Client: My target is a DUF2023 domain-containing protein from Aminomonas paucivorans: MQVFLHHVYEYLKGVRQLILHTTLTEHLCEMEARLRKEEIAYVAYPLGCSRVNLFFGNPLCVEVVRRIAKPNLTEWTEEEDFILGILLGYDKLQQCRRFLDFRERSRERLVG

My starting design is a 64-residue minibinder: GLMEELYELLREEIAGLDGFYAVYMEASAAETDFAEEHEDELTEEDYAEVREVFAQVLNEHLSR

Folding the sequences together gives this model.
Amino acid sequence: MQVFLHHVYEYLKGVRQLILHTTLTEHLCEMEARLRKEEIAYVAYPLGCSRVNLFFGNPLCVEVVRRIAKPNLTEWTEEEDFILGILLGYDKLQQCRRFLDFRERSRERLVG
Amino acid sequence: GLMEELYELLREEIAGLDGFYAVYMEASAAETDFAEEHEDELTEEDYAEVREVFAQVLNEHLSR
Repeated sequence: MQVFLHHVYEYLKGVRQLILHTTLTEHLCEMEARLRKEEIAYVAYPLGCSRVNLFFGNPLCVEVVRRIAKPNLTEWTEEEDFILGILLGYDKLQQCRRFLDFRERSRERLVG
Repeated sequence: GLMEELYELLREEIAGLDGFYAVYMEASAAETDFAEEHEDELTEEDYAEVREVFAQVLNEHLSR
């Protein structure tokens, strides 16, 4: 609970616009109750039988997550992974560089 | 110290992972476990450092 509460604090202070907190399913009800109390948008997806991925923050960011989410997380495309990285990451230029380099890495790098 | 332990734990948990979502998710799970194991030792100010270590590890891993 302490890490989750710190995430909520960071969102309320404006440090982050979207948070992903991976936690035990048994804690979800308490976390949802707190998010509802603070009027923070959220969505949760099961991760196996005992964990959950809890996304919360700006309603626009959460809605994007809802639109790209798939039941099987291993089926997310490189584009969807990039979008999530931008929403969650601290350094947008680094995420862009990584996305462009990923396409080049699927080939042998001979030029450097 | 505790932040050095967290740094090494996160690096180990995400080693060999490539996708941003997979990397972030495994790091988030490990961070949660670490914080629960050390809740008596971590002050409120420590959690800001926990988040900085998290960001540092992710940025280092994903910038390759």

Where do they meet?

Consultant: Binder helix 2 lies against a largely hydrophobic patch that includes target L20, L73, W76, L84 and L88, beside polar T22, N53 and D81. Helix 3 reaches target H6, E10, Y90 and R98. All structures and binding effects here are computed predictions, with nothing measured. Swaps always name binder residues, and each variant is compared with the parent, the best design so far.

Client: Binder E26 grazes target R51, and A35 rests on target V3. Would E26D/A35E be expected to raise or lower binding?

Consultant: Lower it, most likely, so the parent stays. No reliable pose emerges. A charge beside hydrophobic V3 may be unwelcome, but the two swaps can't be separated.

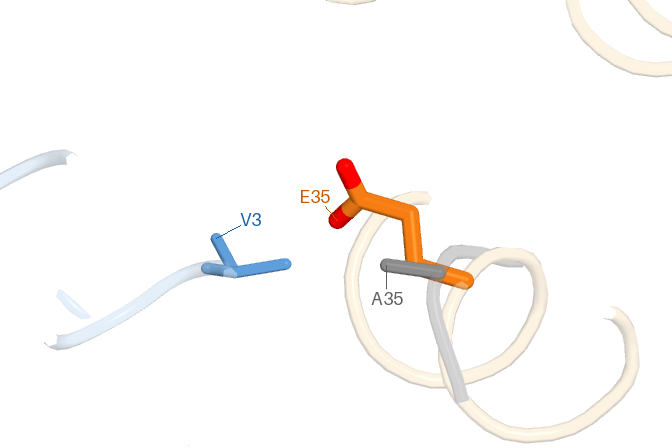
A35E beside target V3, with the old side chain gray, the new one orange and target residues blue. Each close-up shows one of several predicted models, with close polar atoms joined by dashes; some don't hold up in repeat predictions, and the text doesn't count them.

Client: Binder M25 lies against target L47, N53 and L73. Where does M25K stand relative to the parent?

Consultant: Far behind in predicted binding, with no dependable pose. Lysine probably pays heavily for bringing a charge between two leucines.

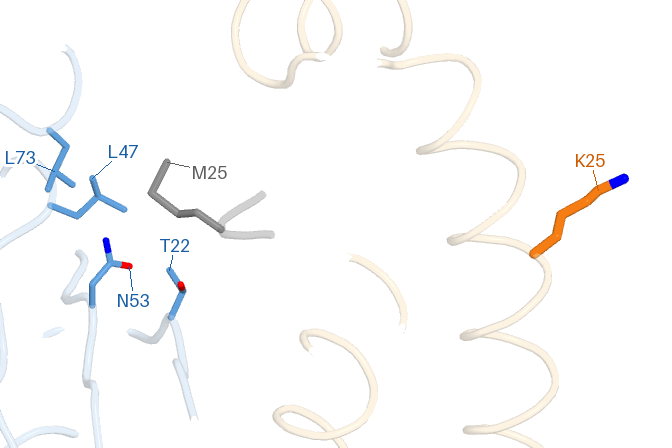
M25K laid onto the parent's pose, with target T22, L47, N53 and L73.

Client: Binder Y21 contacts target L20, F55, L73, W76 and L84, and hydrogen-bonds to N53 and, through its backbone, D81. Is binding better after Y21A/M25T, which also replaces that methionine?

Consultant: Better, yes, as predicted, and this becomes the parent. A21 keeps W76 and the backbone bond, while T25 touches L47 and L73 and hydrogen-bonds to N53. Smaller residues may let the helix seat more comfortably, with threonine taking over tyrosine's bond, though neither swap earns the credit alone.

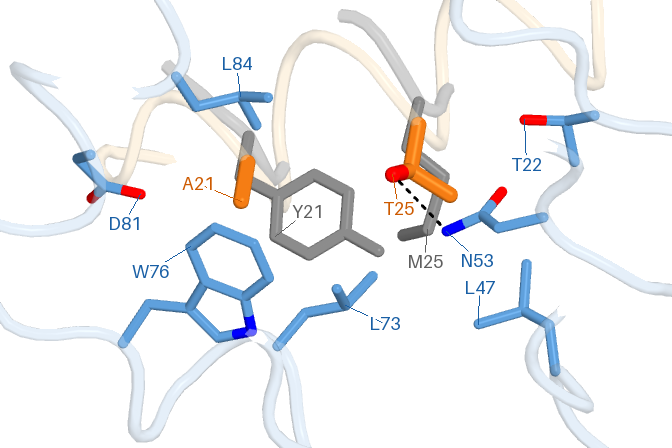
Y21A/M25T with target N53, L73, W76 and D81.

Client: Binder Y24 sits on target L20, L88 and Y90. Does Y24S tend to improve or spoil binding?

Consultant: It tends to spoil predicted binding badly, leaving no trustworthy pose. Serine is probably too small and polar to cover that hydrophobic surface.

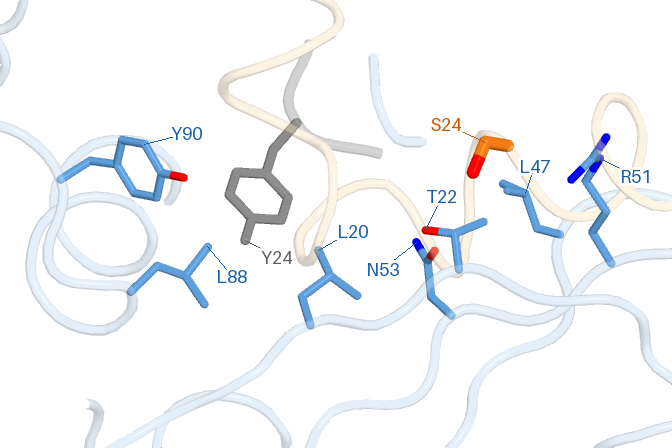
Y24S laid onto the parent's pose, with target L20, L88 and Y90.

Client: Binder A55 touches target Y90. Gain, loss or no change from A55E?

Consultant: A predicted gain, and it carries forward. E55 still touches Y90, adds a hydrogen bond to it and forms a salt bridge with target R16. Glutamate seems to have the reach and charge to serve both partners.

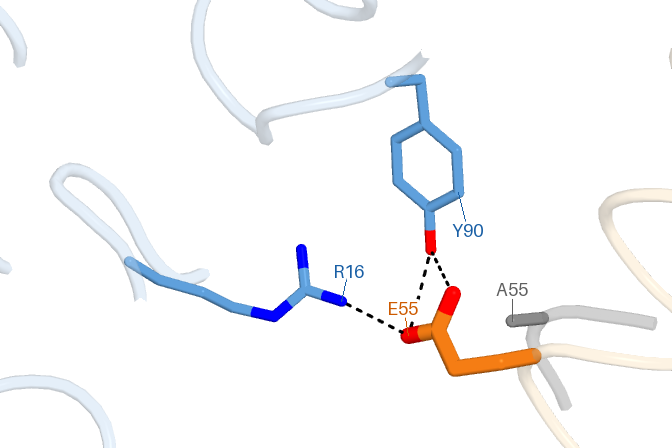
A55E with target R16 and Y90.

Client: Binder T25 bonds to target N53 beside L47 and L73, Y47 touches target Q2 and V3, and L62 meets target Q94 and R98. How does predicted affinity change with T25N/Y47W/L62D?

Consultant: Predicted affinity falls. N25 bonds to target T22 and N53 but leaves L47, W47 bonds to target E10, and D62 keeps only R98. Binder D18 also loses its backbone bond to R98. The new hydrogen bonds apparently don't repay those losses.

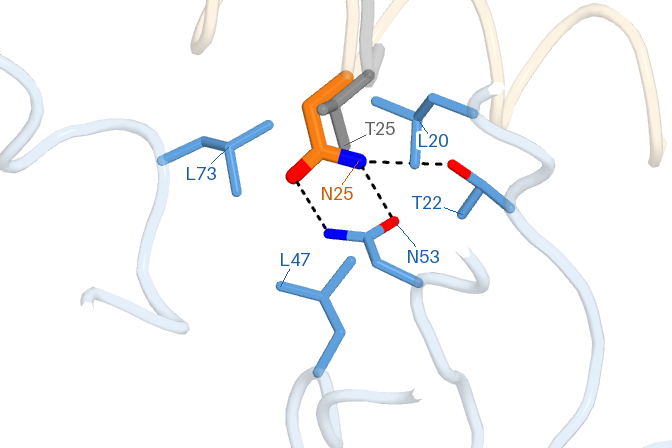
T25N with target T22, L47, N53 and L73.

Client: Binder A21 touches target W76, S28 hydrogen-bonds to target T22's backbone and side chain, and Y47 meets target Q2 and V3. Should A21Q/S28G/Y47F raise or lower binding?

Consultant: Lower it sharply, most likely. Q21 adds target L73 and L84, and F47 keeps its neighbors, but G28 hardly reaches T22. Losing serine's bonds is a plausible cause, as is glycine's tendency to loosen helices.

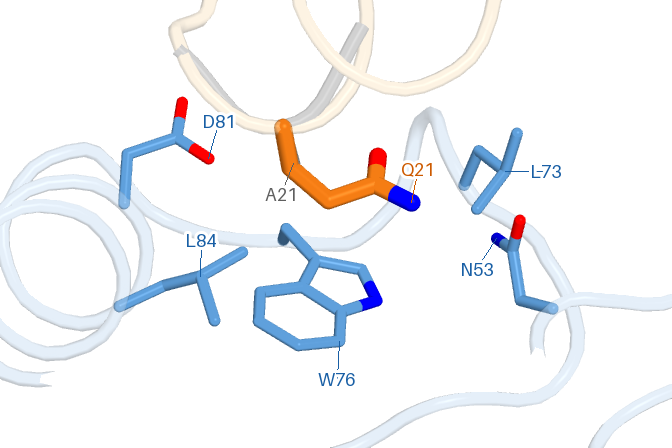
A21Q with target L73, W76, D81 and L84.

Client: Binder D33 forms a salt bridge with target R51, F54 grazes target Y90, and S63 bonds to target Q94. Where does D33E/F54Y/S63K stand?

Consultant: Far behind the parent, by prediction. E33 and Y54 hold no lasting contact, and K63 touches Q94 without the bond. Keeping a charge doesn't guarantee keeping a salt bridge, and the lost polar pairings may explain part of the drop.

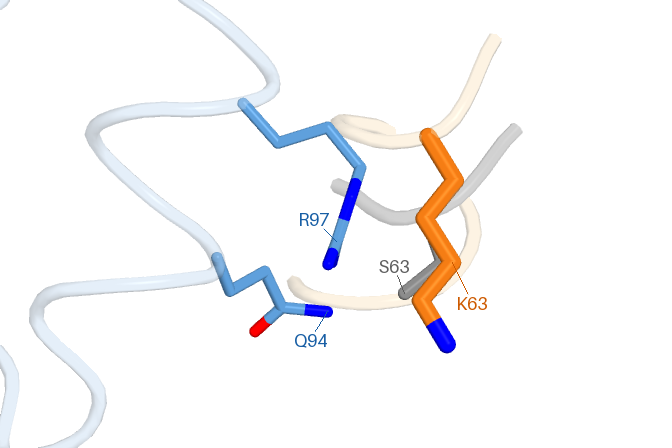
S63K with target Q94 and R97.

Client: Binder A21 rests on target W76, and E55 pairs with target R16 and Y90. Is binding better after A21Y/E55Q, or not?

Consultant: It's predicted to be much worse. Y21 regains its broad hydrophobic contacts and its bond to target N53, but neutral Q55 only brushes R16. The missing salt bridge probably hurts, and tyrosine's bulk may shift the helix.

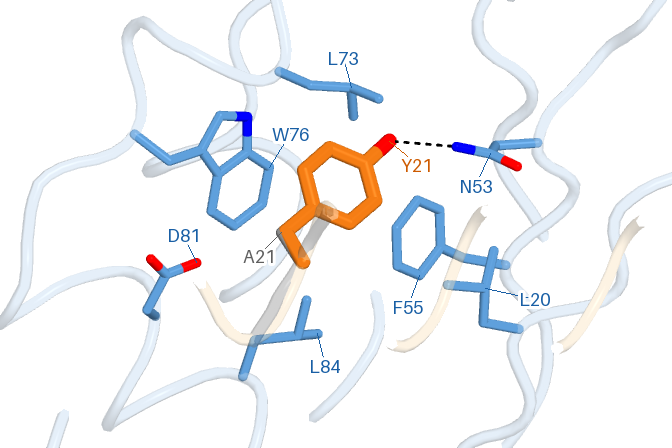
A21Y with target L20, N53, F55, L73, W76 and L84.

Client: Binder H61 grazes target R98, and L62 lies on target Q94 and R98. Does E55A/H61A/L62M, which also replaces that glutamate, improve or spoil binding?

Consultant: It spoils modelled binding severely. A55 loses the salt bridge and hydrogen bond, A61 has no stable partner, and M62 keeps leucine's neighbors. Undoing the helpful A55E likely contributes, though binder D18 also lets go of target R98 and F102.

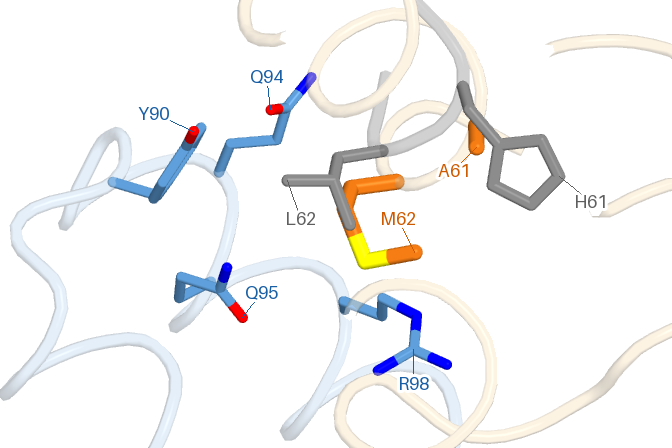
H61A/L62M with target Y90, Q94, Q95 and R98.

Client: Binder G16, in a loop, has no lasting target contact, while A22 and A48 skim target L73 and H6, respectively. Gain, loss or no change from G16P/A22E/A48D?

Consultant: A computed gain, giving a new parent. E22 settles against L73 and D48 hydrogen-bonds to H6, although binder T25 leaves target L47. P16 stays off the target but might stiffen the loop. Any of the three could be responsible.

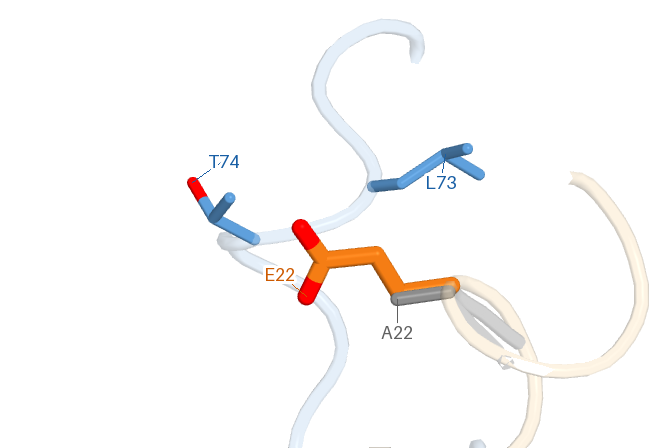
A22E with target L73 and T74.

Client: Binder Y24 covers target L20, L88 and Y90, while T25 and S28 bond to target N53 and T22. Describe the change in predicted affinity from Y24D/T25F/S28E.

Consultant: Predicted affinity falls steeply, and no convincing pose remains. Putting a charge on the hydrophobic patch while enlarging two small hydrogen-bonding residues probably ruins the fit of helix 2.

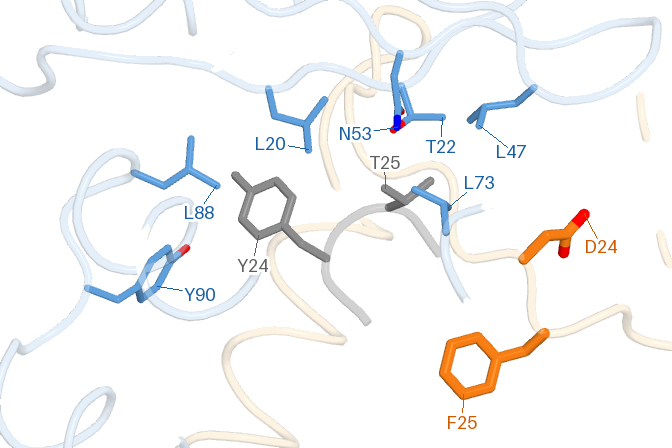
Y24D/T25F laid onto the parent's pose, with target L20, N53, L73, L88 and Y90.

Client: Binder T25 bonds to target N53, E36 to target H27, and E55 to target R16 and Y90. Would T25Q/E36K/E55L be expected to raise or lower binding?

Consultant: Lower it greatly, most likely. Q25 keeps the N53 bond and K36 finds a salt bridge with target E26, but L55 scarcely meets R16 or Y90. Leucine can't replace glutamate's polar bonds, which makes it my main suspect.

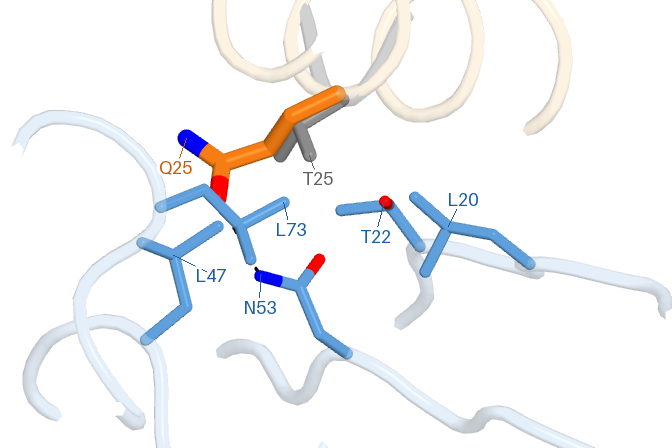
T25Q with target L47, N53 and L73.

Client: Binder S28 nestles against target T22 and hydrogen-bonds to it. Where does S28I stand against the parent?

Consultant: Far behind in the predictions. I28 touches target H21 and T22 without those bonds, and binder T25 loses its bond to target N53. This lone swap suggests that the spot needs a small side chain with a hydroxyl.

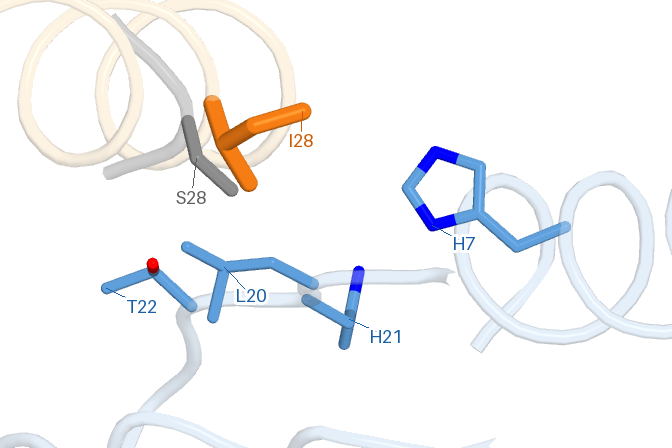
S28I with target H21 and T22.

Client: Binder A21 meets target W76, E55 holds target R16 and Y90, and L62 lies on target Y90, Q94 and R98. Is binding better after A21M/E55D/L62K?

Consultant: No, it's predicted to be far worse. D55 keeps glutamate's interactions and M21 adds target F55 and L84, but K62 disengages and binder F20 loses target L84 and L88. Crowding at 21 or lost packing at 62 could explain it.

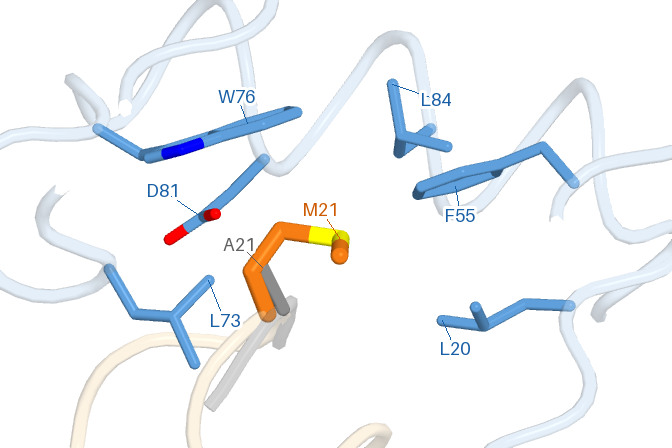
A21M with target F55, W76, D81 and L84.

Client: Binder F20 nests among target D81, L84, G85, L88, Y90 and Q95, and N59 touches target Y90 and bonds to Q94. Does F20H/N59Q tend to improve or spoil binding?

Consultant: It tends to spoil it badly, by prediction. H20 makes hydrogen bonds to D81 and Q95 but gives up L84, L88 and Y90, while Q59 only skims target D91 and Q94. Polar bonds seem a poor trade for that packing.

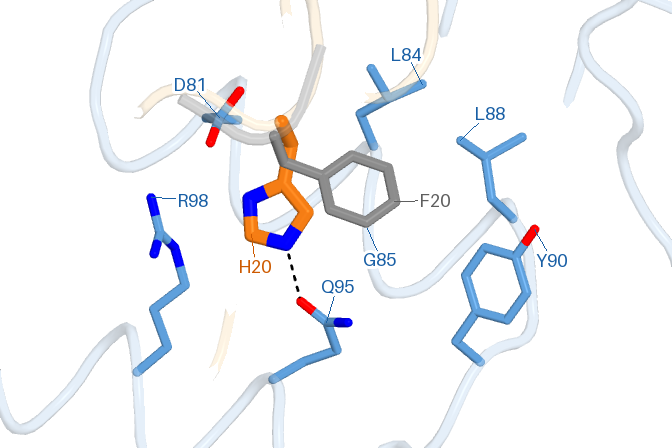
F20H with target D81, L84, L88, Y90 and Q95.

Client: Binder G19 grazes target D81 and R98, S28 bonds to target T22, and A29 touches target T22 and R51. Gain, loss or no change from G19N/S28L/A29G?

Consultant: A large predicted loss. L28 lies against target L20, H21 and T22 without hydrogen bonds, and N19 and G29 make only glancing contacts. That fits a need for serine at 28, though the other swaps may contribute.

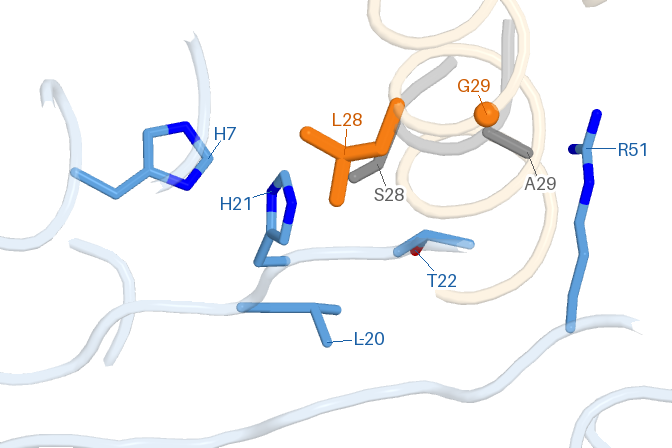
S28L/A29G with target L20, H21, T22 and R51.

Client: Binder E22 touches target L73, E31 touches target V3, and E36 bonds to target H27. What happens to predicted affinity with E22Q/E31R/E36D?

Consultant: Predicted affinity rises, and this becomes the parent. Q22 spans target L73 and T74, R31 bonds to target H7, and D36 merely brushes target M1. Binder R51 also gains a bond to H7 and a salt bridge with target E10. That polar network may help, but no swap is isolated.

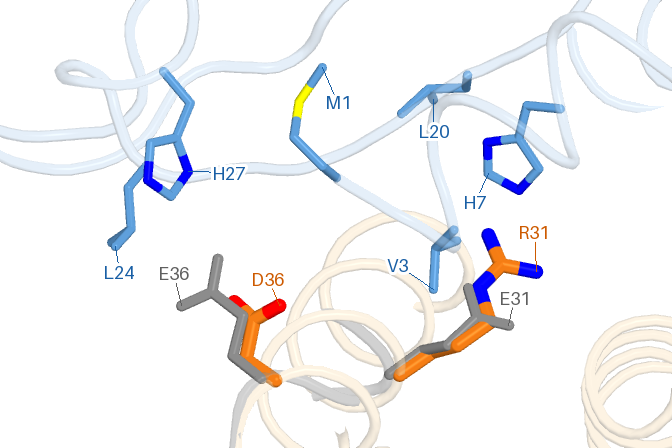
E31R/E36D with target M1, V3, H7 and H27.

Client: In this parent, binder F20 still sits against target L84, G85, L88 and Y90. Would F20H alone be expected to raise or lower binding?

Consultant: Lower it sharply, most likely. H20 keeps the backbone bond to target D81 and bonds to target R98, but leaves all the neighbors you name. The swap is damaging by itself, presumably because histidine is too polar for this pocket.

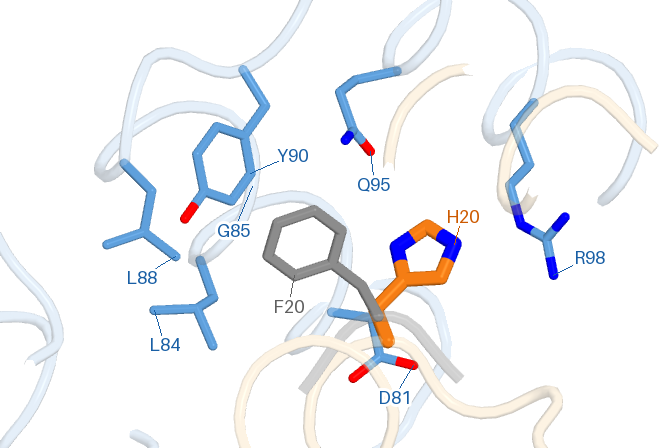
F20H with target D81, L84, L88, Y90 and R98.

Client: Which design is best overall?

Consultant: The one carrying G16P/Y21A/A22Q/M25T/E31R/E36D/A48D/A55E. It has a confidently modelled interface and is predicted to bind far better than the start. Its sequence is: GLMEELYELLREEIAPLDGFAQVYTEASAARTDFADEHEDELTEEDYDEVREVFEQVLNEHLSR

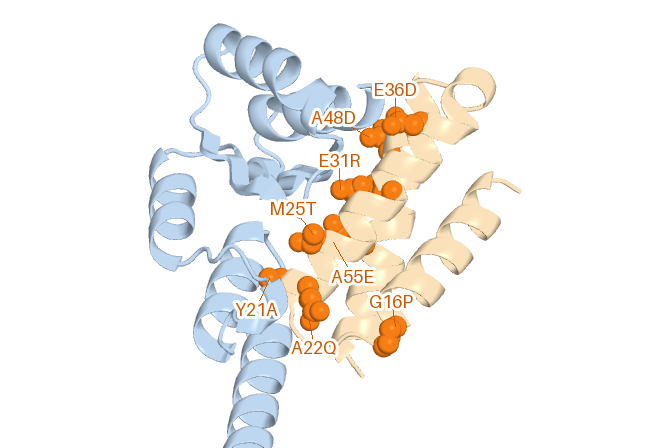
The whole final complex, with the target pale blue, the binder pale orange and side chains that differ from the start as orange spheres.

Client: What does this target want from a binder?

Consultant: On binder helix 2, the predictions favor aromatic F20 and Y24 over the hydrophobic patch, and little S28 bonding to target T22. On helix 3, they favor acidic E55 between target R16 and Y90. Single swaps support each of these.

With less certainty, since the evidence comes from combined swaps, they favor small A21 and T25, hydrophobic L62, and polar R31, D33, D48 and N59, which pair with target H7, R51, H6 and Q94, respectively.

They disfavor histidine at binder position 20, small polar residues at 24, lysine at 25, bulk at 28 and a neutral residue at 55. In these predictions, extra contacts elsewhere don't make up for losing one of the main anchors.